Substitutions in a nanobody against exodeoxyribonuclease 7 small subunit

The target is exodeoxyribonuclease 7 small subunit from Bacillota.

Target sequence: MKKGMTFEESIARLEEIVAALDEEALSLEEGLKLYEEGVKLADACGKTLENARLKLETLSPQAQQPADGQKE

Starting nanobody, numbered sequentially along the chain: QVQLVESGGSLVQPGGSLRLSCAASGRTSALGAYGWFRQAPGKEREFVAAIRWRDGDTNYADSAKGRFTLSRDNTKNTVYLQMNSLKPDDTAVYYCAATLVTDLDTDWRAYRYWGQGTQVTVSS

A model of the two together, with the target as the first chain:
């Protein structure tokens, strides 16, 4: 799958994939291909969210304080 | 539910050009790719071209390369097949098809939705 989608486009496609996987008329091959695409999109979205979190930390480094939460 | 309606088929002379349109309606946001197939009398459906909706990437049958161009209009949920340098062997009913996946598959069985077809006849 070509990578170039925005985060919002990826979420929209993930929602479409989830809806399609709930359809009872999917062939096994269609279902597996949609699932594979969904896993790749979910991974990309997770990376985008992590990068956004890191950007927020660089804008406010003092807001990131390690109390006992480092055990989490 | 998705409906595909083809248009643009007609009689043309060899060497002529023709543009087919496929308008999609219904739950089109779930569609990953569109394809064009054709079927001449007594033959199986033959792959012509496919396009991935989101990025416009294409796959063409050898018989179409260099002569046919597949494109899309995001604002109209429509794909177009521009056919140039038409030959009598291109005579067929042309079908628009769509699939939920993003593969540009050459196998007609991979496509879930189908139009009713538009006749293209190339004859002198």
């Amino acid at each position: 799958m070509k990578k170039g989608m925005t985060f919002e486009e990826s979420i929209a496609r993930l929602e479409e994939i989830v809806a399609a996987l709930d359809e009872e008329a999917l062939s096994l091959e269609e279902g597996l291909k949609l699932y594979e695409e969904g896993v790749k999109l979910a991974d990309a979205c997770g990376k985008t969210l992590e990068n956004a979190r890191l950007k927020l930390e660089t804008l406010s480094p003092q807001a990131q304080q390690p109390a006992d939460g480092q055990k989490e | 539910q998705v409906q595909l309606v083809e248009s643009g088929g007609s009689l043309v002379q060899p060497g002529g050009s023709l543009r087919l349109s496929c308008a999609a309606s219904g739950r089109t946001s779930a569609l990953g790719a569109y394809g064009w197939f054709r079927q001449a009398p007594g033959k199986e459906r033959e792959f012509v071209a496919a396009i991935r909706w989101r990025d416009g990437d294409t796959n063409y049958a050898d018989s179409a390369k260099g002569r046919f161009t597949l494109s899309r209009d995001n604002t109209k949920n429509t794909v177009y097949l521009q056919m140039n340098s038409l030959k009598p062997d291109d005579t067929a009913v042309y079908y628009c098809a769509a699939t939920l996946v993003t593969d540009l598959d050459t196998d007609w069985r991979a496509y879930r939705y189908w139009g009713q077809g538009t006749q293209v006849t190339v004859s002198s």

All structures and binding changes described here are computational predictions, not experimental observations.

The first mutant carries R54Y in the nanobody's CDR2. The starting design has no reliable docked arrangement, so no contacts can be assigned to R54. The predicted effect is positive, and this mutant becomes the reference. Y54 lies against target M5 and R13. An aromatic ring probably suits the methionine and the arginine's flat face, where another arginine would bring a competing positive charge.

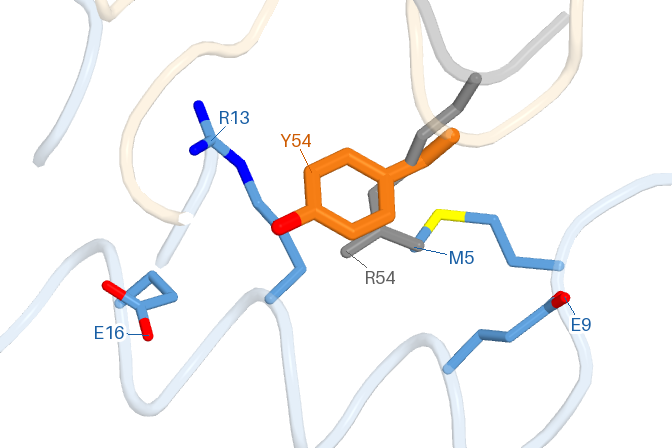
R54Y beside target M5, E9, R13 and E16, with the old side chain gray, the new one orange and target residues blue. Each close-up shows one of several predicted models, with close polar atoms joined by dashes; the description keeps to bonds found in a majority of the models.

In CDR3, V101M replaces a valine resting against target K33 and L34. The mutant underperforms in silico, and the valine stays. The model no longer places the nanobody reliably, perhaps because the longer side chain does not fit with the loops as they stand.

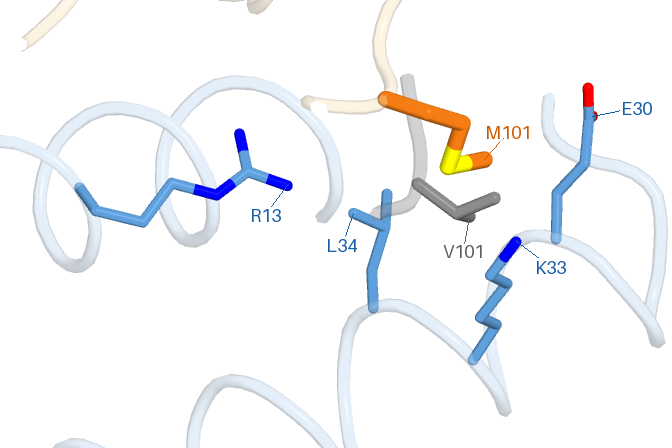
V101M with target R13, E30, K33 and L34.

A30S changes a CDR1 residue whose backbone hydrogen-bonds to target R13. Predicted binding is essentially unchanged, so the reference keeps alanine. Serine makes the same backbone bond, and its hydroxyl appears to add nothing in this arrangement.

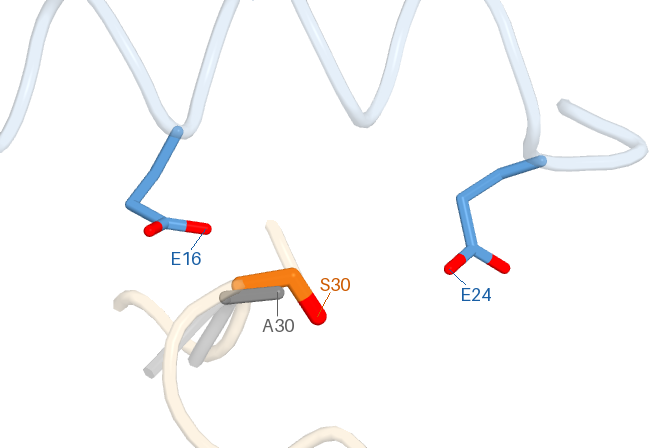
A30S with target E16 and E24.

L31N and G32L together alter two CDR1 residues that only graze target R13. Their predicted effect is negative, and neither is kept. The docking becomes uncertain. Leucine may crowd the space at 32, or the loop may miss L31, but the pair cannot be separated.

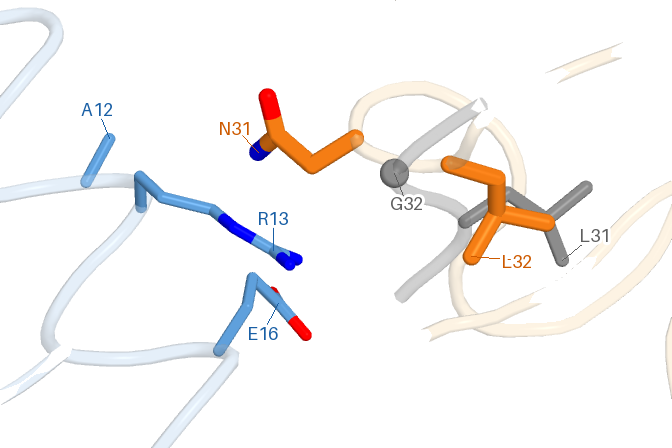
L31N and G32L laid onto the earlier design's pose, near target A12, R13 and E16.

R27S removes a CDR1 arginine that forms salt bridges with target E16, E23 and E24. This mutant underperforms the reference in silico and is dropped. No dependable pose remains, plausibly because a short, neutral serine can neither reach nor complement that acidic cluster.

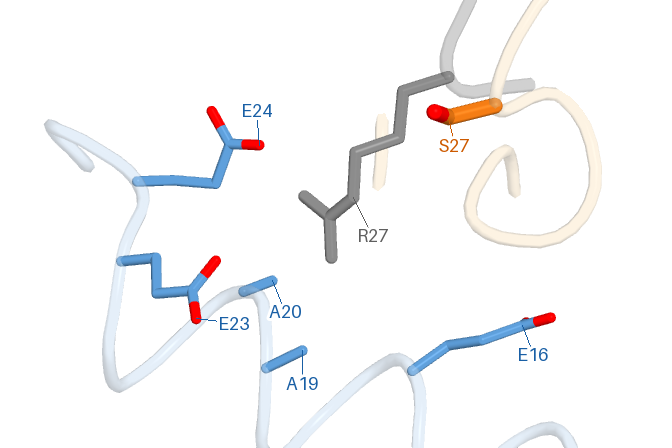
R27S with target E16, A19, A20, E23 and E24.

The next mutant combines S29H, at a CDR1 serine that touches and hydrogen-bonds to target E16, with V101R, at the valine against target K33 and L34. The predicted effect is strongly negative, and both are discarded. The complex is left ill-defined. Histidine could disrupt the close E16 contact and arginine could be repelled by K33, though their shares are unknown.

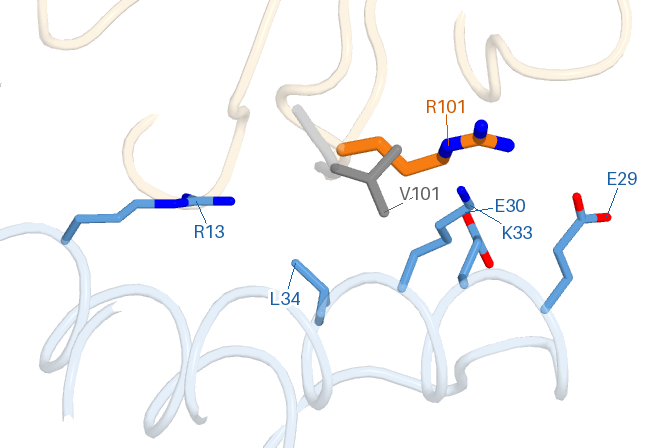
V101R with target R13, E29, E30, K33 and L34.

A30D puts an acid at the nanobody position whose backbone binds target R13. In silico it underperforms, so A30 remains. The model cannot settle on a placement. Since serine is tolerated here, the likely trouble is a negative charge near target E16 and E24.

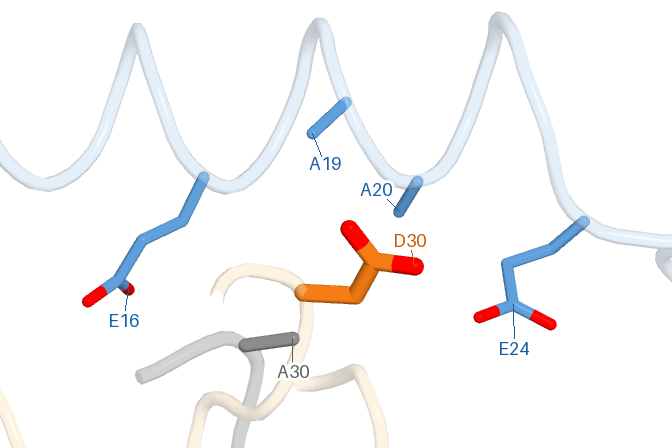
A30D with target E16, A19, A20 and E24.

With R27K, lysine replaces the arginine that bridges target E16, E23 and E24. The predicted effect is neutral, and the reference stands. K27 keeps only the E23 salt bridge. Taken with the serine result, this suggests that a long, positive side chain matters more here than the full set of bridges.

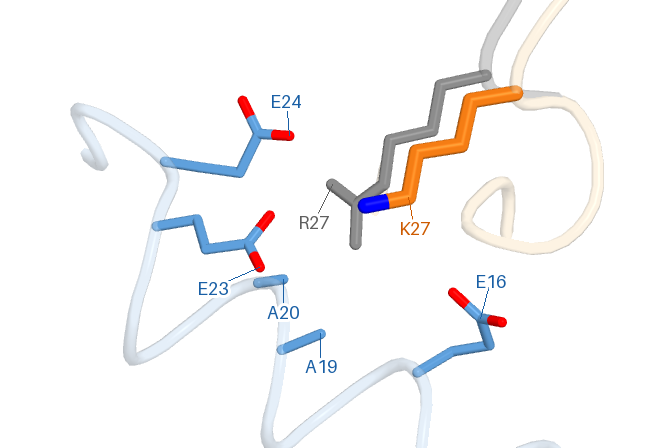
R27K with target E16, A19, A20, E23 and E24.

S29A takes away the hydroxyl beside target E16, while D103Y replaces a CDR3 aspartate that lies against target K33 and pairs with its charge. The prediction is negative, and the pair is set aside. The binding mode is now unresolved. Each substitution removes a polar interaction, so either could be responsible.

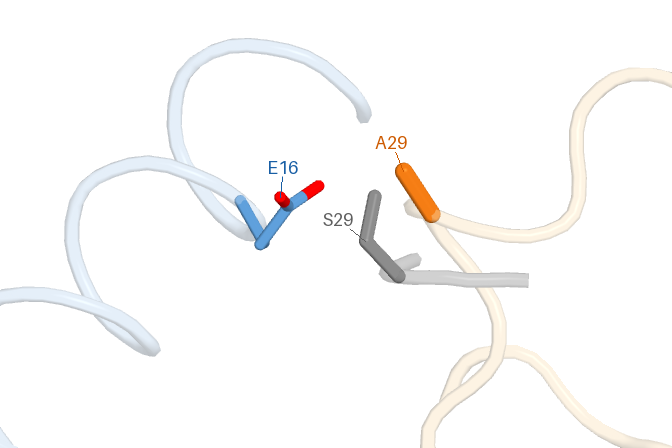
S29A beside target E16.

Y54E exchanges the nanobody's ring on target M5 and R13 for an acid. The mutant underperforms in silico, leaving tyrosine in place. It has no trustworthy pose, although glutamate might have paired with R13. With arginine also inferior here, the site seems to favor a broad packing surface over either charge.

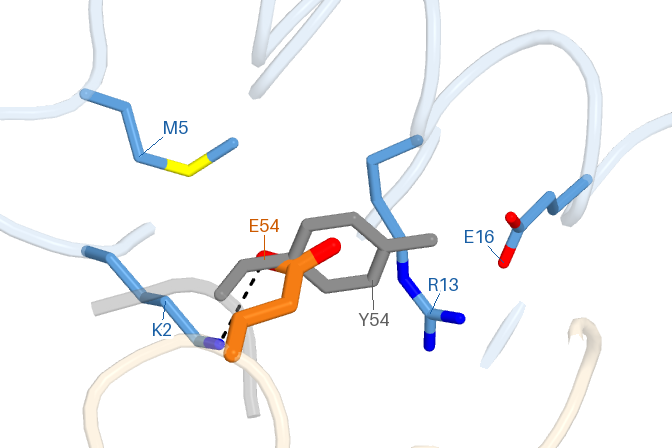
Y54E with target K2, M5, R13 and E16.

R112N shortens a CDR3 residue that hydrogen-bonds to the backbone of target A25 and forms a salt bridge with E30. Its predicted effect is negative, and the arginine is retained. The nanobody's position becomes doubtful, presumably because asparagine lacks both the charge and the reach to serve those two partners.

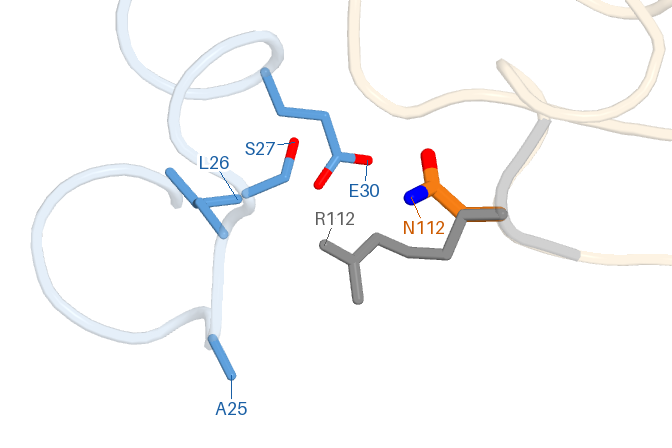
R112N laid onto the earlier design's pose, near target A25, L26, S27 and E30.

In CDR2, D57I replaces an aspartate salt-bridged to target K2. The computed outcome is about level with the reference, which keeps D57. Isoleucine makes no persistent contact with the target. The bridge thus looks dispensable, perhaps because it involves an exposed lysine near the end of the chain.

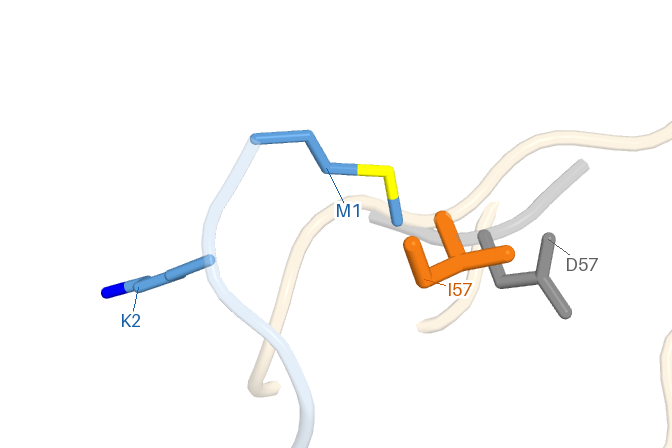
D57I with target M1 and K2.

D103Q and R112N together neutralize the nanobody's partners for target K33 and E30, the arginine also being bonded to the A25 backbone. This mutant underperforms in silico and is not kept. Its docking is unreliable. R112N is already unfavorable alone, so we learn little about glutamine at 103.

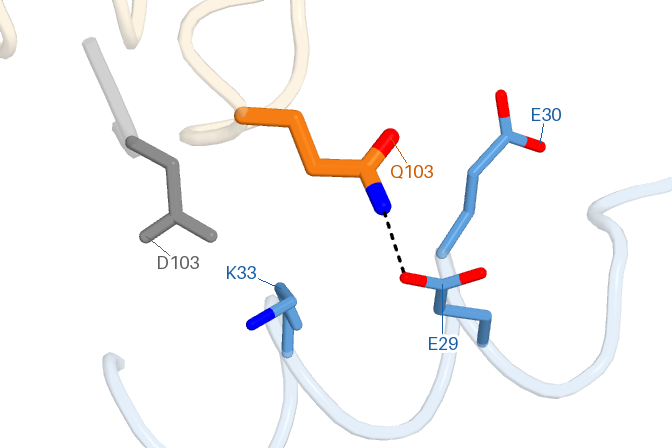
D103Q with target E29, E30 and K33.

Y54S removes the ring on target M5 and R13, and L100H changes a CDR3 leucine whose backbone hydrogen-bonds to R13. The predicted effect is negative, so the reference is unchanged. No clear binding geometry emerges. Losing the ring could be enough, although histidine may also disturb CDR3.

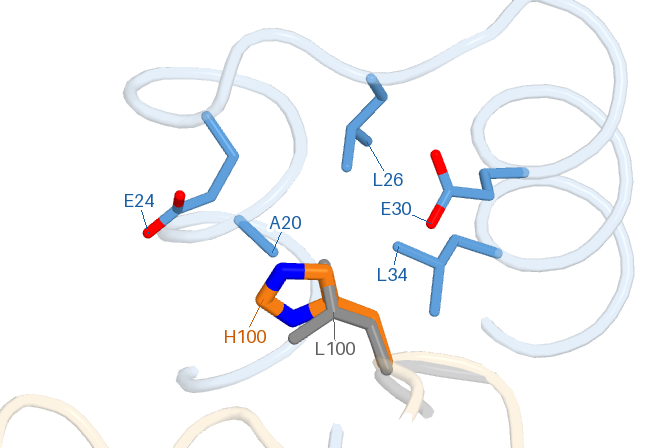
L100H with target A20, E24, L26, E30 and L34.

Y54S is next paired with L100Y, changing the same two residues that meet target R13. In silico the mutant underperforms, and it too is left behind. The model again finds no firm placement. Tyrosine at 100 does not rescue the design, but because both mutants carry Y54S, neither shows what position 100 prefers.

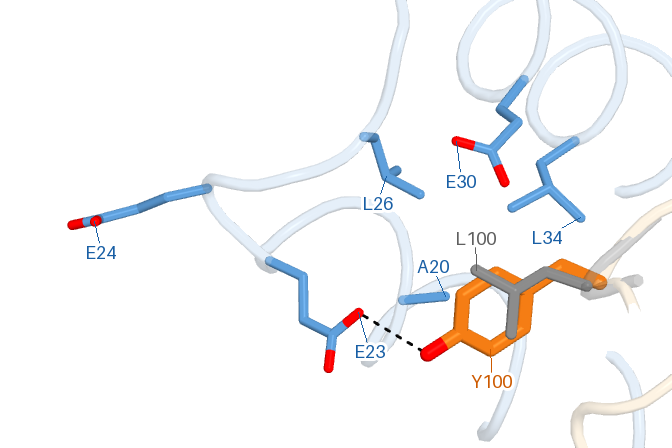
L100Y with target A20, E23, E24, L26, E30 and L34.

In CDR1, S29G removes the serine side chain bonded to target E16, and G32L enlarges the glycine that brushes R13. The mutant underperforms by a wide margin in silico and is discarded. It cannot be docked with any certainty. A looser loop at 29 and crowding at 32 are both plausible causes.

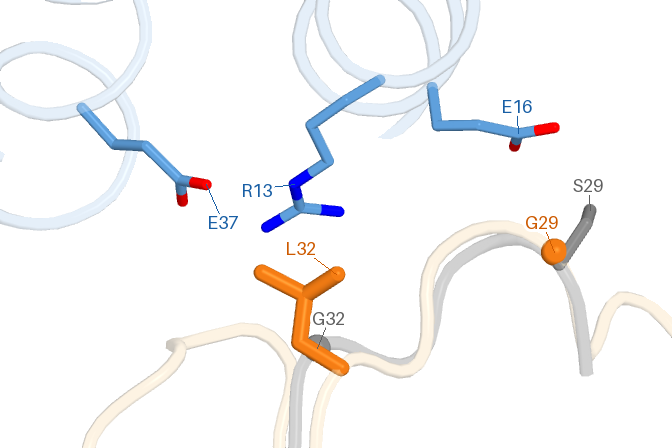
S29G and G32L with target R13, E16 and E37.

G32A adds a methyl at that lightly touching glycine, together with V101M at the valine against target K33 and L34. Here the predicted effect is positive, and the double mutant becomes the reference. The nanobody shifts on the target. A32 grazes R13 and E16, and M101 lies against E30 and L34. Elsewhere, nanobody A30 gains packing on target A19 and A20, and Y54 on E9, while R27 loses its bridges to E16 and E24 and S29 loses its hydrogen bond to E16.

Since V101M alone is unfavorable, G32A evidently makes the difference, though it is never tested by itself. The methyl may steady CDR1 in an arrangement that accommodates methionine, trading polar contacts for packing.

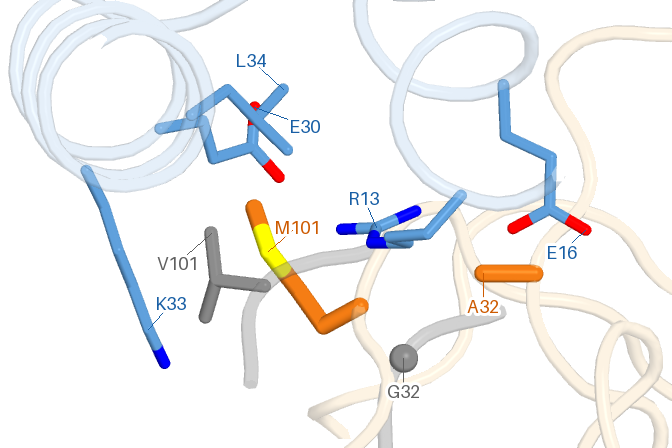
G32A and V101M with target R13, E16, E30, K33 and L34.

R52G removes a CDR2 arginine with no lasting target contact, and Y113R replaces a CDR3 tyrosine that just reaches target E23. The predicted effect is sharply negative, and both are rejected. The pose becomes indeterminate. Such sparse contacts do not explain the loss, which may reflect a role in supporting the loops.

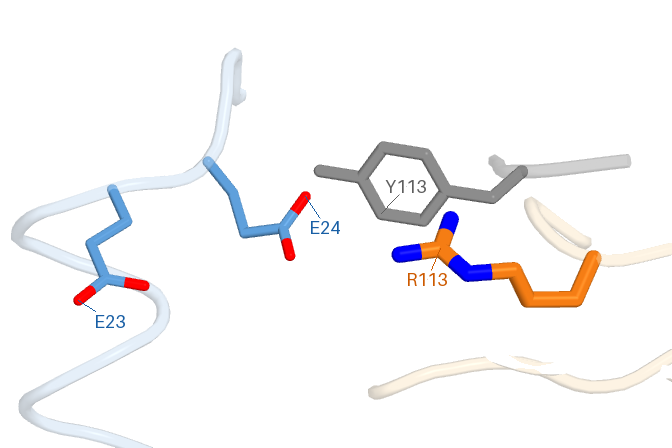
Y113R with target E23 and E24.

A30S, at an alanine now resting on target A19 and A20, is combined with W53N, at a CDR2 tryptophan that skims target E16. This mutant far outperforms the reference in silico and replaces it. S30 keeps the alanine's packing and also touches and hydrogen-bonds to target E24, while N53 still only skims E16. Nanobody R112 and Y113 both gain packing on E24, and R112 adds a salt bridge to it. L100 loses its packing on target A20, and D103 its bridge to K33.

The earlier shift may have given the serine hydroxyl a partner it lacked when A30S was neutral. Removing the bulky tryptophan could also help the loops settle, so neither substitution can take sole credit.

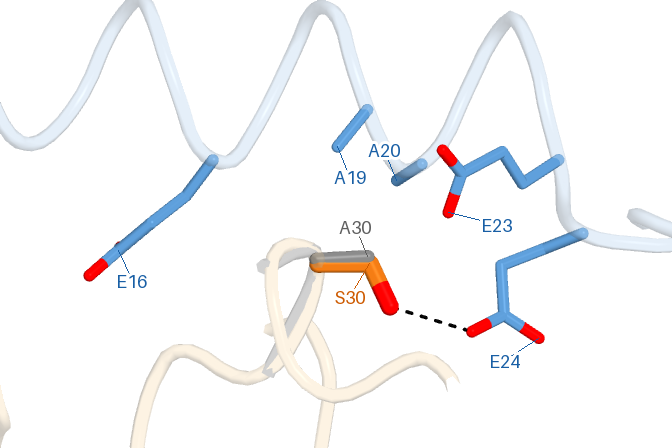
A30S with target E16, A19, A20, E23 and E24.

This last mutant is the best overall. It carries A30S, G32A, W53N, R54Y and V101M, has a confidently modelled interface, and far outperforms the starting design in silico.

Final sequence: QVQLVESGGSLVQPGGSLRLSCAASGRTSSLAAYGWFRQAPGKEREFVAAIRNYDGDTNYADSAKGRFTLSRDNTKNTVYLQMNSLKPDDTAVYYCAATLMTDLDTDWRAYRYWGQGTQVTVSS

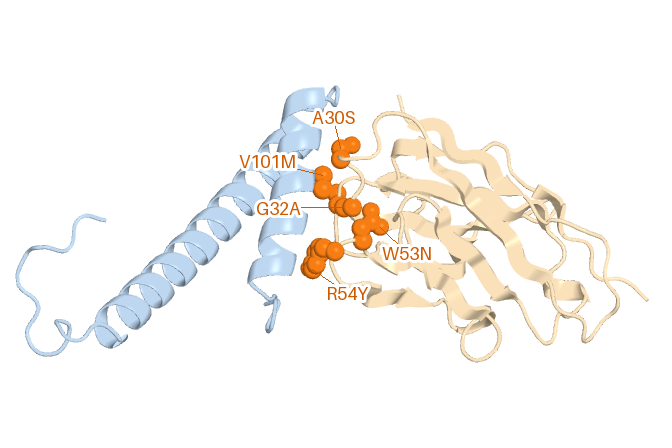
The final complex, with the target pale blue, the nanobody pale orange and side chains that differ from the start as orange spheres.

The predictions favor a binder that surrounds the target's acidic E24 loop with hydrogen-bond donors and positive charge. Nanobody S30 supplies a small donor that also fits against target A19 and A20, Y113 adds another hydrogen bond, and the long, basic R112 links E24, E30 and the A25 backbone. On the neighboring surfaces, the model favors an aromatic at 54 over target M5, E9 and R13, and a hydrophobic residue at 101 against L34, with methionine favored only alongside alanine at 32. The L100 backbone holds target R13, and T102 lies against R13 and hydrogen-bonds to K2.

The predictions argue against acids at nanobody positions 30 and 54 and against a short, neutral residue at 112. The same holds at 27 in the earlier pose, although R27 is not among the final contacts. Leucine at 32 and arginine at 101 are suspect, but only from double mutants. Not every charge needs pairing: the D57 and D103 bridges appear expendable, and the final model tolerates like charges, with nanobody R52 near target K2 and D55 near E9.